Mutations in an antibody Fv directed at a bacterial lysozyme

The target is a bacterial lysozyme: MQISNNGIALIKEFEGCRLSAYQDSVGVWTIGYGWTQAVDGKPVRAGMQIDQATAERLLRCGVVQYEQAVNQLAKVKLTQGQFDALVSFAYNLGIRSLSTSTLLKKLNAGDIAGAADEFPKWNKAGSQVLPGLVARRAAEREMFLS

The starting heavy (HC) and light (LC) chains, each numbered sequentially, are: VH: QVQLQESGPGLVKPSETLSLTCTVSGGSSSISGFFLGWIRQPPGKGLEWIGSIRNRDITLYNPSLKSRVTISVDTSKNQFSLKMNSMTAADTAVYYCARDLPRIRGDTVSFGFDLFGYWGQGTLVTVSS VL: QSALTQPPSVSGAPGQRVAISCTGSSANLGGITFVHWYQQLPRTAPKLLIYGNYNRPSGVPDRFSGSQSGTSASLVITGLQPEDEADYFCQSWDFLLERDVFGTGTKVTVL

Here is the predicted structure of the unmutated complex.
Amino acid sequence: MQISNNGIALIKEFEGCRLSAYQDSVGVWTIGYGWTQAVDGKPVRAGMQIDQATAERLLRCGVVQYEQAVNQLAKVKLTQGQFDALVSFAYNLGIRSLSTSTLLKKLNAGDIAGAADEFPKWNKAGSQVLPGLVARRAAEREMFLS
Amino acid sequence: QVQLQESGPGLVKPSETLSLTCTVSGGSSSISGFFLGWIRQPPGKGLEWIGSIRNRDITLYNPSLKSRVTISVDTSKNQFSLKMNSMTAADTAVYYCARDLPRIRGDTVSFGFDLFGYWGQGTLVTVSS
Amino acid sequence: QSALTQPPSVSGAPGQRVAISCTGSSANLGGITFVHWYQQLPRTAPKLLIYGNYNRPSGVPDRFSGSQSGTSASLVITGLQPEDEADYFCQSWDFLLERDVFGTGTKVTVL
């Protein structure tokens, strides 16, 4: 499966986008929605700028690995909404978090309602509940059940 | 700026239990929400993953060591620990603790990259009678 | 049986190109998991060199590059320098066995 436009819109709603290059927490030059590879043959560096259309094109390239992960980790047939929600979840929290989650275990056992109820549990950075994560998990759960 | 430091005995007798503690300090030093790992390296040999933990809800061990390894977390002290029972001469190694890197994108909350981004300096543990 | 396969050693003269392979399975190096690389200088702790297949953290020279294709990954060092003489390890997550796996390690010798 591939992410739909609704799934891309969900990721864009909650992911930061920067049209000017910046360095991440370990000094890697980053642009758009977390893109670190070349942009039109040029490495990301200080002073690079892109437009919104380019940022979206790079995001669609950047989600491919997460689509592949969801396609391989899910052992049941997914609706488009379920697929999009899982890609957004993995994009935010990482593939290892999805692969080891009770959410995925319940989903693969056919427990759709139980899997949906796992989304709200992923609302913390460290020990602190973050309102942005609460909102994102709720939107992902809503899409998962749509 | 994140720093990890292993502490514990450098010498352990055969059949005894190794106990090591890793203290995380500096920078954004929280251990909550990150995978925390123990890795060892016998002298002149490669890296062997011992196990990893994230908070108290996910604990993963190397199957060859699982029967004698326990990893625990104390978030109030920003520490995590390794216990390894029934030590033998084959367990002589440098023991490293490690933590994942934060992931920060624009204004979004930082999460890990599922890797060993910060390493302690390592501590040599010798098992000898 | 859980190690990623690397050549035991590679060598090159200063200024040359060397490549280090890392071979795994679809569960640990098949495109749904990231490959990371670590440099270990003599008698030091490993240091993150490359993460997420190809990302270079600050302080890592651009002569180091990573790539991944199929069930293989590669670390390439161009313009080889004497200070690059070290052990290099790849690492990934095995999503089937739910464990971290390190490569067997490659010693780079600068001639």

All structures and outcomes here are computed predictions, and none has been measured.

The first candidate carries HC Phe35→Trp, replacing a ring that rests against the target's Arg96 (residues without an HC or LC label belong to the target). The predicted effect is positive, and this becomes the best design so far. Tryptophan keeps that packing and adds a hydrogen bond to Ser97, probably through the ring NH that phenylalanine lacks. This appears to outweigh a lost salt bridge between HC Asp114 and Arg96.

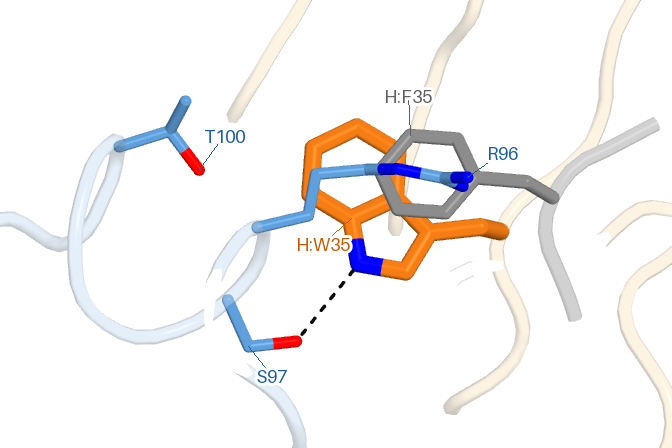
HC Phe35→Trp beside Arg96, Ser97 and Thr100, with the old side chain gray, the new one orange and target residues blue. Dashes in these pictures mark polar contacts in a single prediction; only those that persist from model to model count as bonds in the text.

The next candidate combines HC Trp35→Ser, HC Ile104→Met, LC Ile32→Asn and LC Thr33→His. Besides the tryptophan's contacts, these affect the hold of HC Ile104 on Ser25 and the backbone hydrogen bonds from both LC residues to Gln65. The predicted effect is strongly negative, and no reliable pose emerges. Removing the tryptophan plausibly contributes, but the mutations cannot be judged separately.

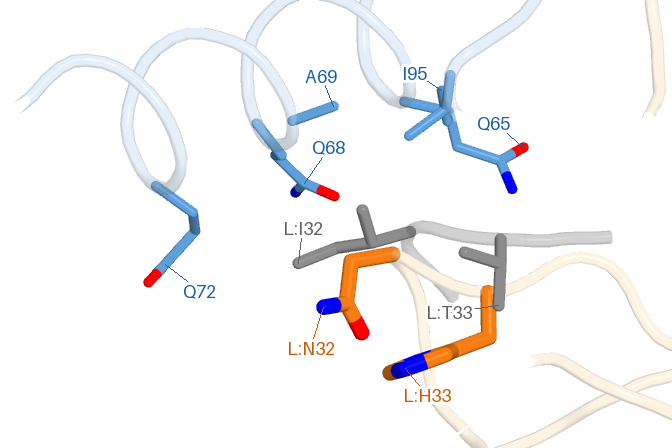
LC Ile32→Asn and LC Thr33→His laid onto the earlier pose, near Gln65, Gln68 and Ala69.

HC Ile58→Phe, HC Val109→Phe, HC Ser110→Ala and LC Tyr51→Gly follow. The original side chains meet, respectively, Thr100 and Trp122, Leu130, Tyr91 and Asn92 (faintly), and Val26 and Val28. Here the predicted effect is large and negative. HC Phe109 adds contact with Ala125, but HC Phe58 only grazes the target and LC Gly51 has no lasting contact. Uncovering the valines may be costly, as may losing the bond from HC Trp35 to Ser97.

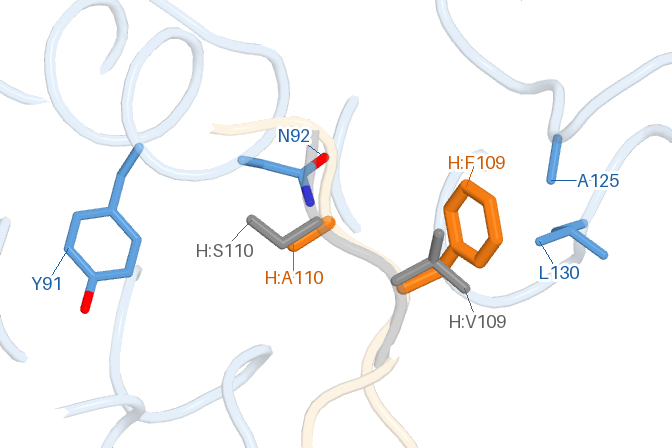
HC Val109→Phe and HC Ser110→Ala near Tyr91, Asn92, Ala125 and Leu130.

Another candidate makes HC Ser32→Gly, HC Arg105→Tyr, HC Thr108→Ile and LC Phe95→Ile. The serine bonds to Gly126 through its backbone, the arginine forms a salt bridge with Glu15, the threonine lies against Glu15, and the phenylalanine against Gln72. Together they have a positive predicted effect, and all are carried forward. HC Gly32 keeps the backbone bond and HC Ile108 the Glu15 contact. HC Tyr105 hydrogen-bonds to Glu15 while lying against it, Tyr22 and Gly34. LC Ile95 nestles among Ala69, Gln72, Leu73 and the target's own Ile95, suggesting that a branched aliphatic group suits this largely nonpolar patch, although no single mutation can take the credit.

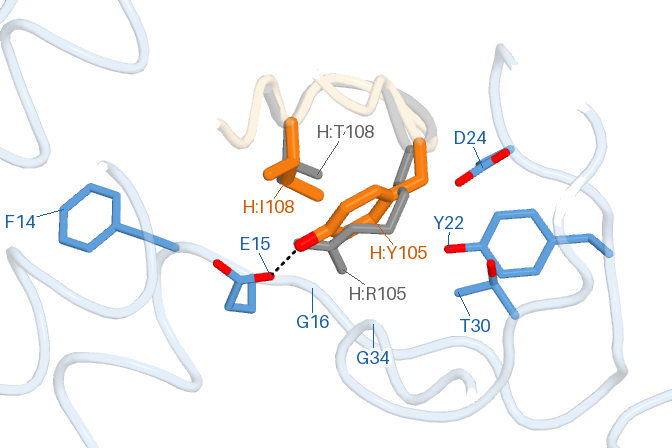
HC Arg105→Tyr and HC Thr108→Ile near Glu15, Tyr22 and Gly34.

HC Ser30→Ala, HC Asp114→Arg, LC Ile32→Met and LC Thr33→Ile come next. The serine bonds to Ser127, the aspartate to the backbone of Ile95 and Arg96, and both LC residues to Gln65. The predicted effect is sharply negative. Those bonds disappear, and HC Arg114 pairs with Asp24 instead. Arginine cannot accept hydrogen bonds as a carboxylate does and may be repelled by Arg96, which could explain part of the decline.

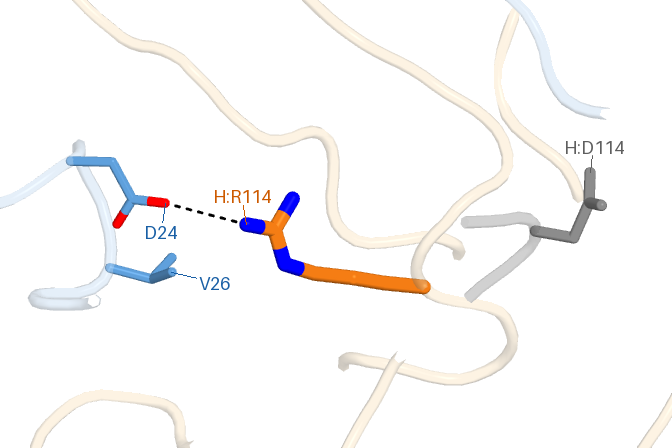
HC Asp114→Arg near Asp24 and Val26, with the old binder laid onto the new pose.

HC Ile108→Leu and HC Phe111→Arg alter the residue against Glu15 and the ring against Leu93 and Ala125. This pair has a negative predicted effect. The leucine only brushes Glu15, while the arginine shifts to Tyr66 and Tyr91 and loses the backbone bond to Asn92. A charged group is probably a poor substitute on the nonpolar surface that the ring covered.

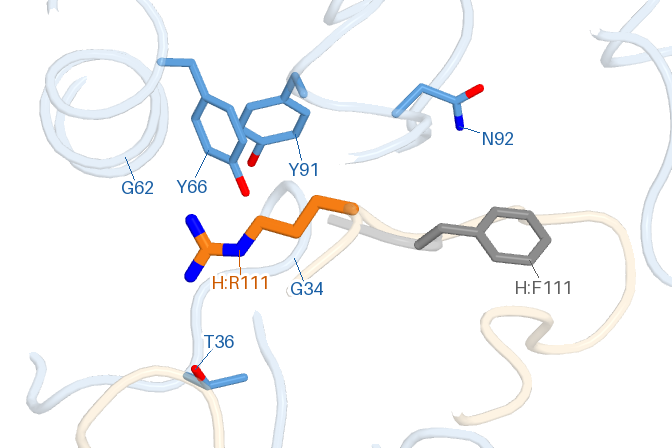
HC Phe111→Arg near Tyr66, Tyr91 and Asn92, with the old binder laid onto the new pose.

With HC Gly32→Glu and HC Phe116→Trp, the residues replaced are one bonded to the Gly126 backbone and one just reaching Arg96. The predicted effect is neutral, and neither is kept. The glutamate gains a salt bridge with Lys124 and the tryptophan settles against Arg96, but HC Asp114 loses part of its hold, so gains and losses may cancel.

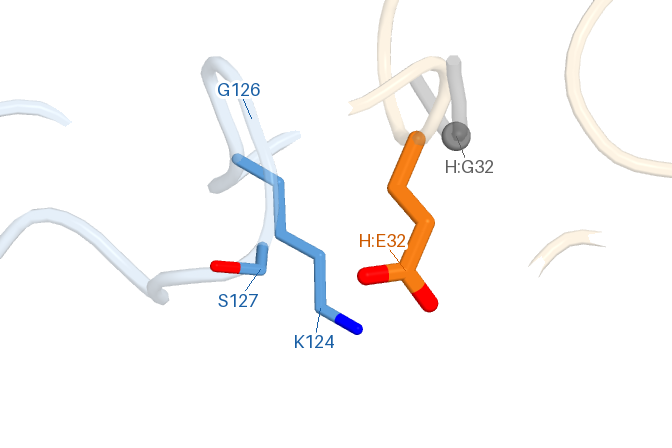
HC Gly32→Glu beside Lys124, Gly126 and Ser127.

The following candidate contains HC Phe34→Ala, HC Tyr105→Trp, LC Gly31→Ser and LC Ile95→Phe. These positions respectively cover Ala125 and Gly126, engage Glu15, bond to Gln65, and fill the patch around Leu73. The predicted effect proves negative. LC Ser31 adds a bond to Gln72, but HC Ala34 loses touch, HC Trp105 retains only Tyr22, and LC Phe95 moves toward Ser99. The lost packing and the missing tyrosine hydroxyl are plausible causes.

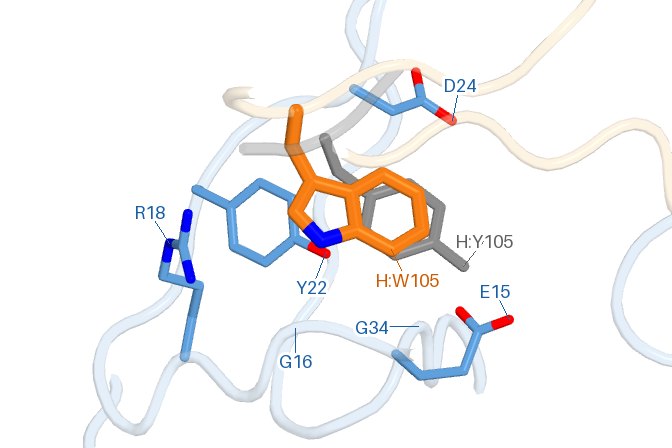
HC Tyr105→Trp near Glu15, Tyr22 and Gly34.

HC Leu101→Ile, HC Phe111→Ser, LC Thr33→Ser and LC Phe34→Tyr change residues that contact Val26, Leu93 and Ala125, Gln65, and Gln65 and Tyr66, in that order. For this set the predicted effect is negative. LC Tyr34 forms hydrogen bonds to Gln65 and Tyr66, while HC Ile101 and LC Ser33 loosen their contacts. HC Ser111 keeps the backbone bond to Asn92 but leaves Leu93 uncovered, again suggesting that this position needs nonpolar bulk.

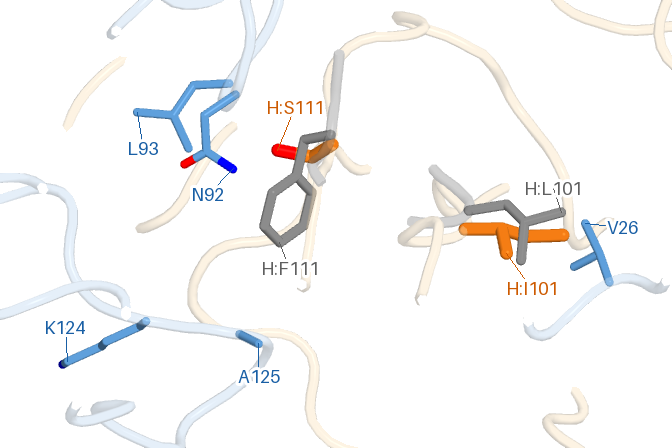
HC Phe111→Ser and HC Leu101→Ile with Val26, Asn92, Leu93 and Ala125.

LC Ile32→Gly removes a side chain lying on Ala69, at a residue whose backbone bonds to Gln65. Its predicted effect is negligible, so the isoleucine stays. The glycine makes only glancing contacts, but the backbones of LC Ser26 and LC Gly31 now bond to Gln72, perhaps in compensation.

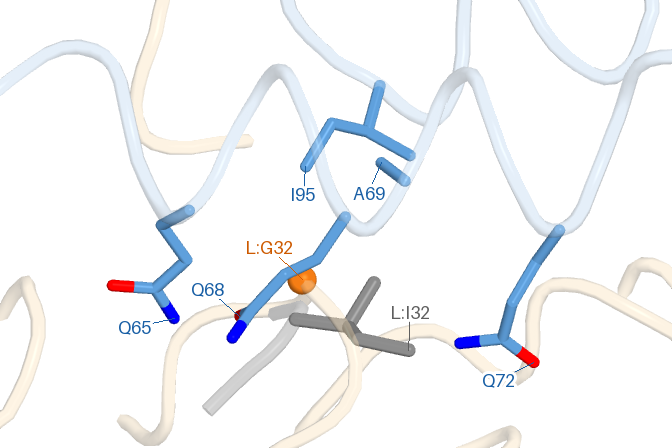
LC Ile32→Gly near Gln65, Gln68, Ala69 and Gln72.

LC Tyr54→Asn replaces a ring that touches and hydrogen-bonds to Gln37. The predicted effect is again neutral, and the mutation is not retained. Asparagine scarcely reaches Gln37, which implies that this contact contributes little.

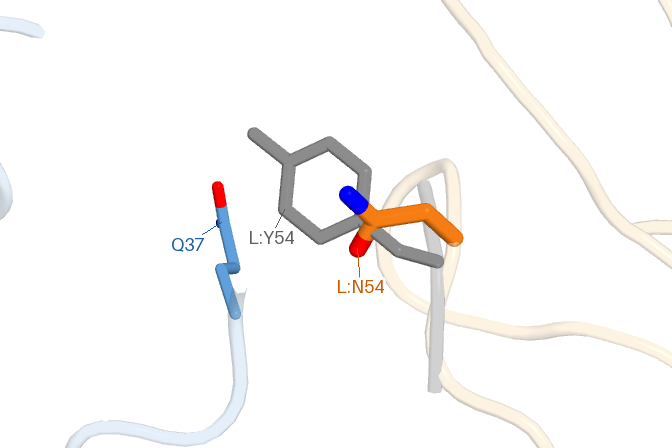
LC Tyr54→Asn beside Gln37.

HC Ser30→His, HC Gly32→Gln, HC Arg54→Ile and LC Trp93→Asp are then combined. The HC residues contact Ser127, Gly126 and Trp122, while the tryptophan covers Arg96 and Thr100 and bonds to Ser99. The predicted effect is strongly negative, with no trustworthy placement on the target. Exchanging a broad ring for a small acid may matter, but without a pose this remains conjecture.

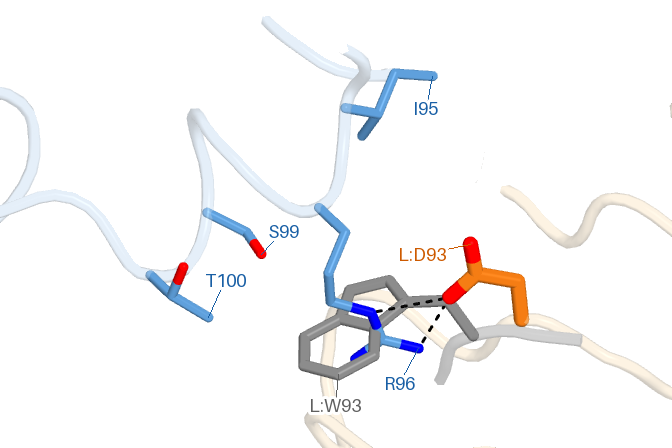
LC Trp93→Asp near Arg96, Ser99 and Thr100.

Next are HC Ile104→Asn, HC Tyr105→Glu, LC Tyr54→Arg and LC Leu96→Trp, at positions touching Ser25, Glu15, Gln37 and, lightly, Gln72. A negative predicted effect results. LC Arg54 preserves the Gln37 contacts and LC Trp96 leans on Gln72, but both HC residues disengage. A glutamate near the acidic Glu15 is likely to be repelled and might draw its neighbor away too.

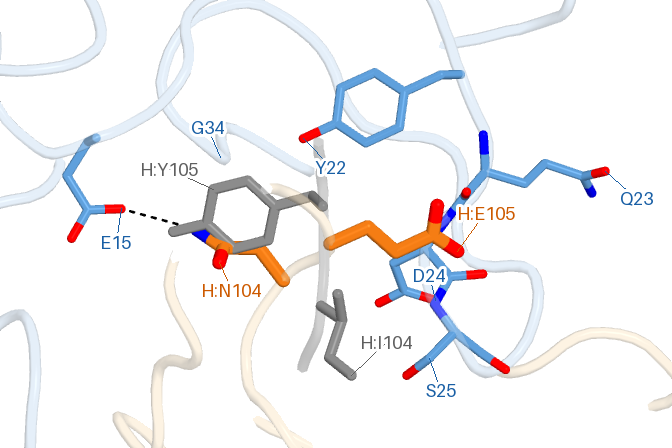
HC Tyr105→Glu and HC Ile104→Asn near Glu15, Tyr22, Asp24 and Ser25.

HC Asp114→Gly removes the carboxylate that lies against Gly94, Ile95 and Arg96 and bonds to the backbone there. On its own, this mutation has a negative predicted effect. Glycine retains only a faint contact with Arg96. These target residues sit at the start of a helix, where free backbone NH groups welcome an acidic partner, which would explain why neither glycine nor arginine substitutes well.

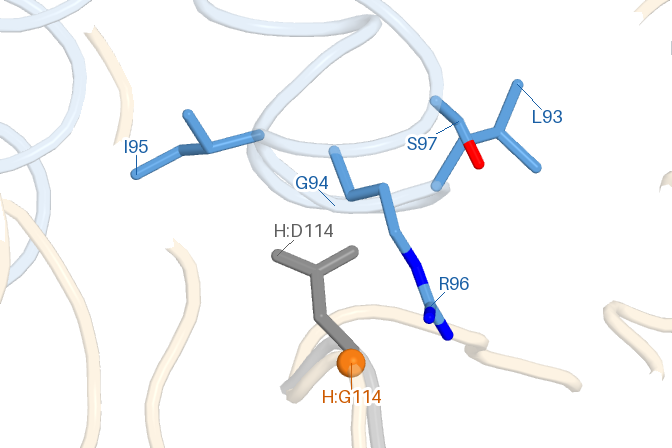
HC Asp114→Gly beside Gly94, Ile95 and Arg96.

HC Ile108→Asp and LC Ile95→His replace the side chains against Glu15 and the Leu73 patch. The predicted effect is negative, and by a wide margin. The aspartate stays against Glu15, bringing like charges together, while the histidine hardly meets Gln72 and Leu73. Repulsion and lost nonpolar packing could both contribute.

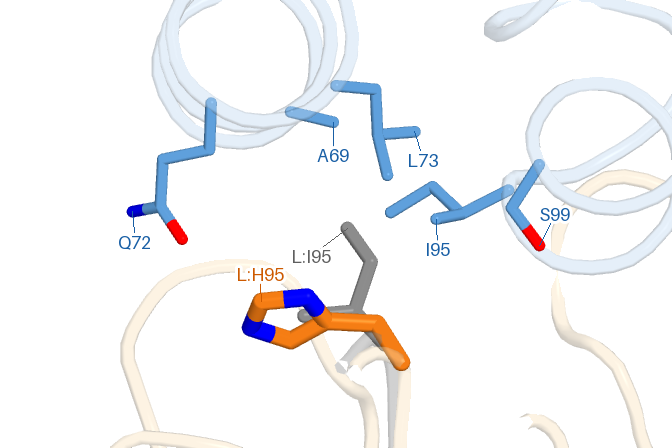
LC Ile95→His near Ala69, Gln72, Leu73 and the target's Ile95.

HC Val109→Ile and LC Glu98→Leu change a residue resting on Leu130 and one skimming Ser99 and Thr100. The predicted effect is positive, making this the best design so far. HC Ile109 keeps the backbone bond to Asn92 and now reaches Leu133, while LC Leu98 and LC Trp93 both pack against Ser99. A slightly longer aliphatic group and the removal of a charge may each improve the fit, but their shares are unknown.

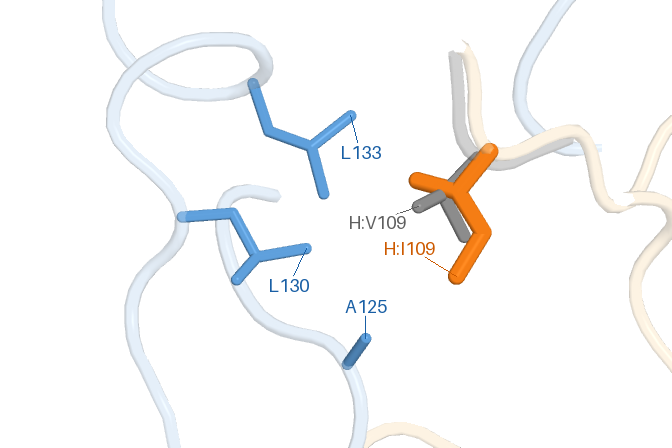
HC Val109→Ile near Ala125, Leu130 and Leu133.

HC Gly33→Tyr adds a ring where glycine makes slight contact with Lys124 and Gly126. The predicted effect is neutral, and the glycine remains. Tyrosine packs against both residues, but the contacts do not explain why this brings no gain.

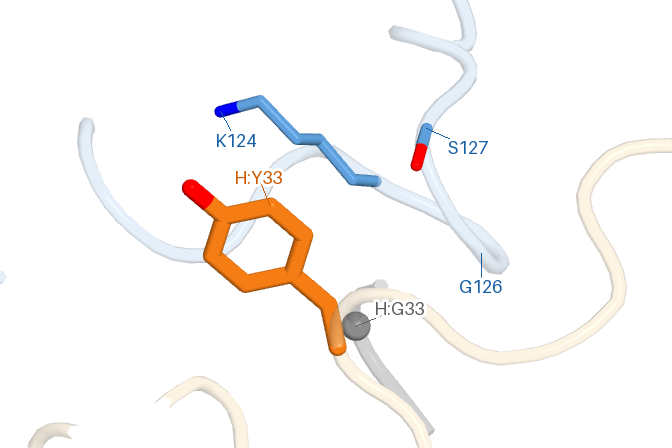
HC Gly33→Tyr beside Lys124, Gly126 and Ser127.

The best design overall carries HC Ser32→Gly, HC Phe35→Trp, HC Arg105→Tyr, HC Thr108→Ile, HC Val109→Ile, LC Phe95→Ile and LC Glu98→Leu. It is predicted to be far better than the starting design, and its interface is modelled with confidence.

Its sequences are: VH: QVQLQESGPGLVKPSETLSLTCTVSGGSSSIGGFWLGWIRQPPGKGLEWIGSIRNRDITLYNPSLKSRVTISVDTSKNQFSLKMNSMTAADTAVYYCARDLPRIYGDIISFGFDLFGYWGQGTLVTVSS VL: QSALTQPPSVSGAPGQRVAISCTGSSANLGGITFVHWYQQLPRTAPKLLIYGNYNRPSGVPDRFSGSQSGTSASLVITGLQPEDEADYFCQSWDILLLRDVFGTGTKVTVL

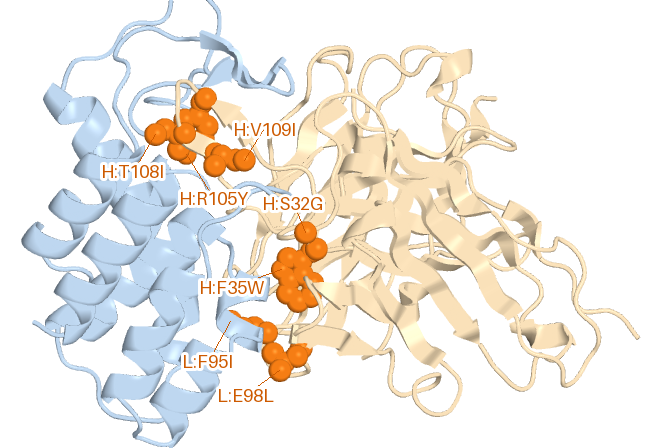
The final complex, with the target pale blue, the binder pale orange and side chains that differ from the start shown as orange spheres.

The predictions favor a binder that grips the target from Gly94 to Ser97, with tryptophan at HC 35 to pack and hydrogen-bond and aspartate at HC 114 to meet the backbone. These preferences rest on single mutations. Combined mutations suggest tyrosine at HC 105 and isoleucine at HC 108 around Glu15, isoleucine at HC 109 against Leu133, phenylalanine at HC 111 over Leu93, isoleucine at LC 95 beside Leu73, and leucine at LC 98 against Ser99. More tentatively, they support keeping the rings of LC Tyr51 and LC Trp93 and the backbone bonds to Ser25 and Asn92. LC 32, LC 54 and HC 33 each tolerate a very different side chain. The predictions disfavor acids near Glu15, loss of the carboxylate at HC 114, and small or polar replacements for side chains that cover the target's nonpolar patches.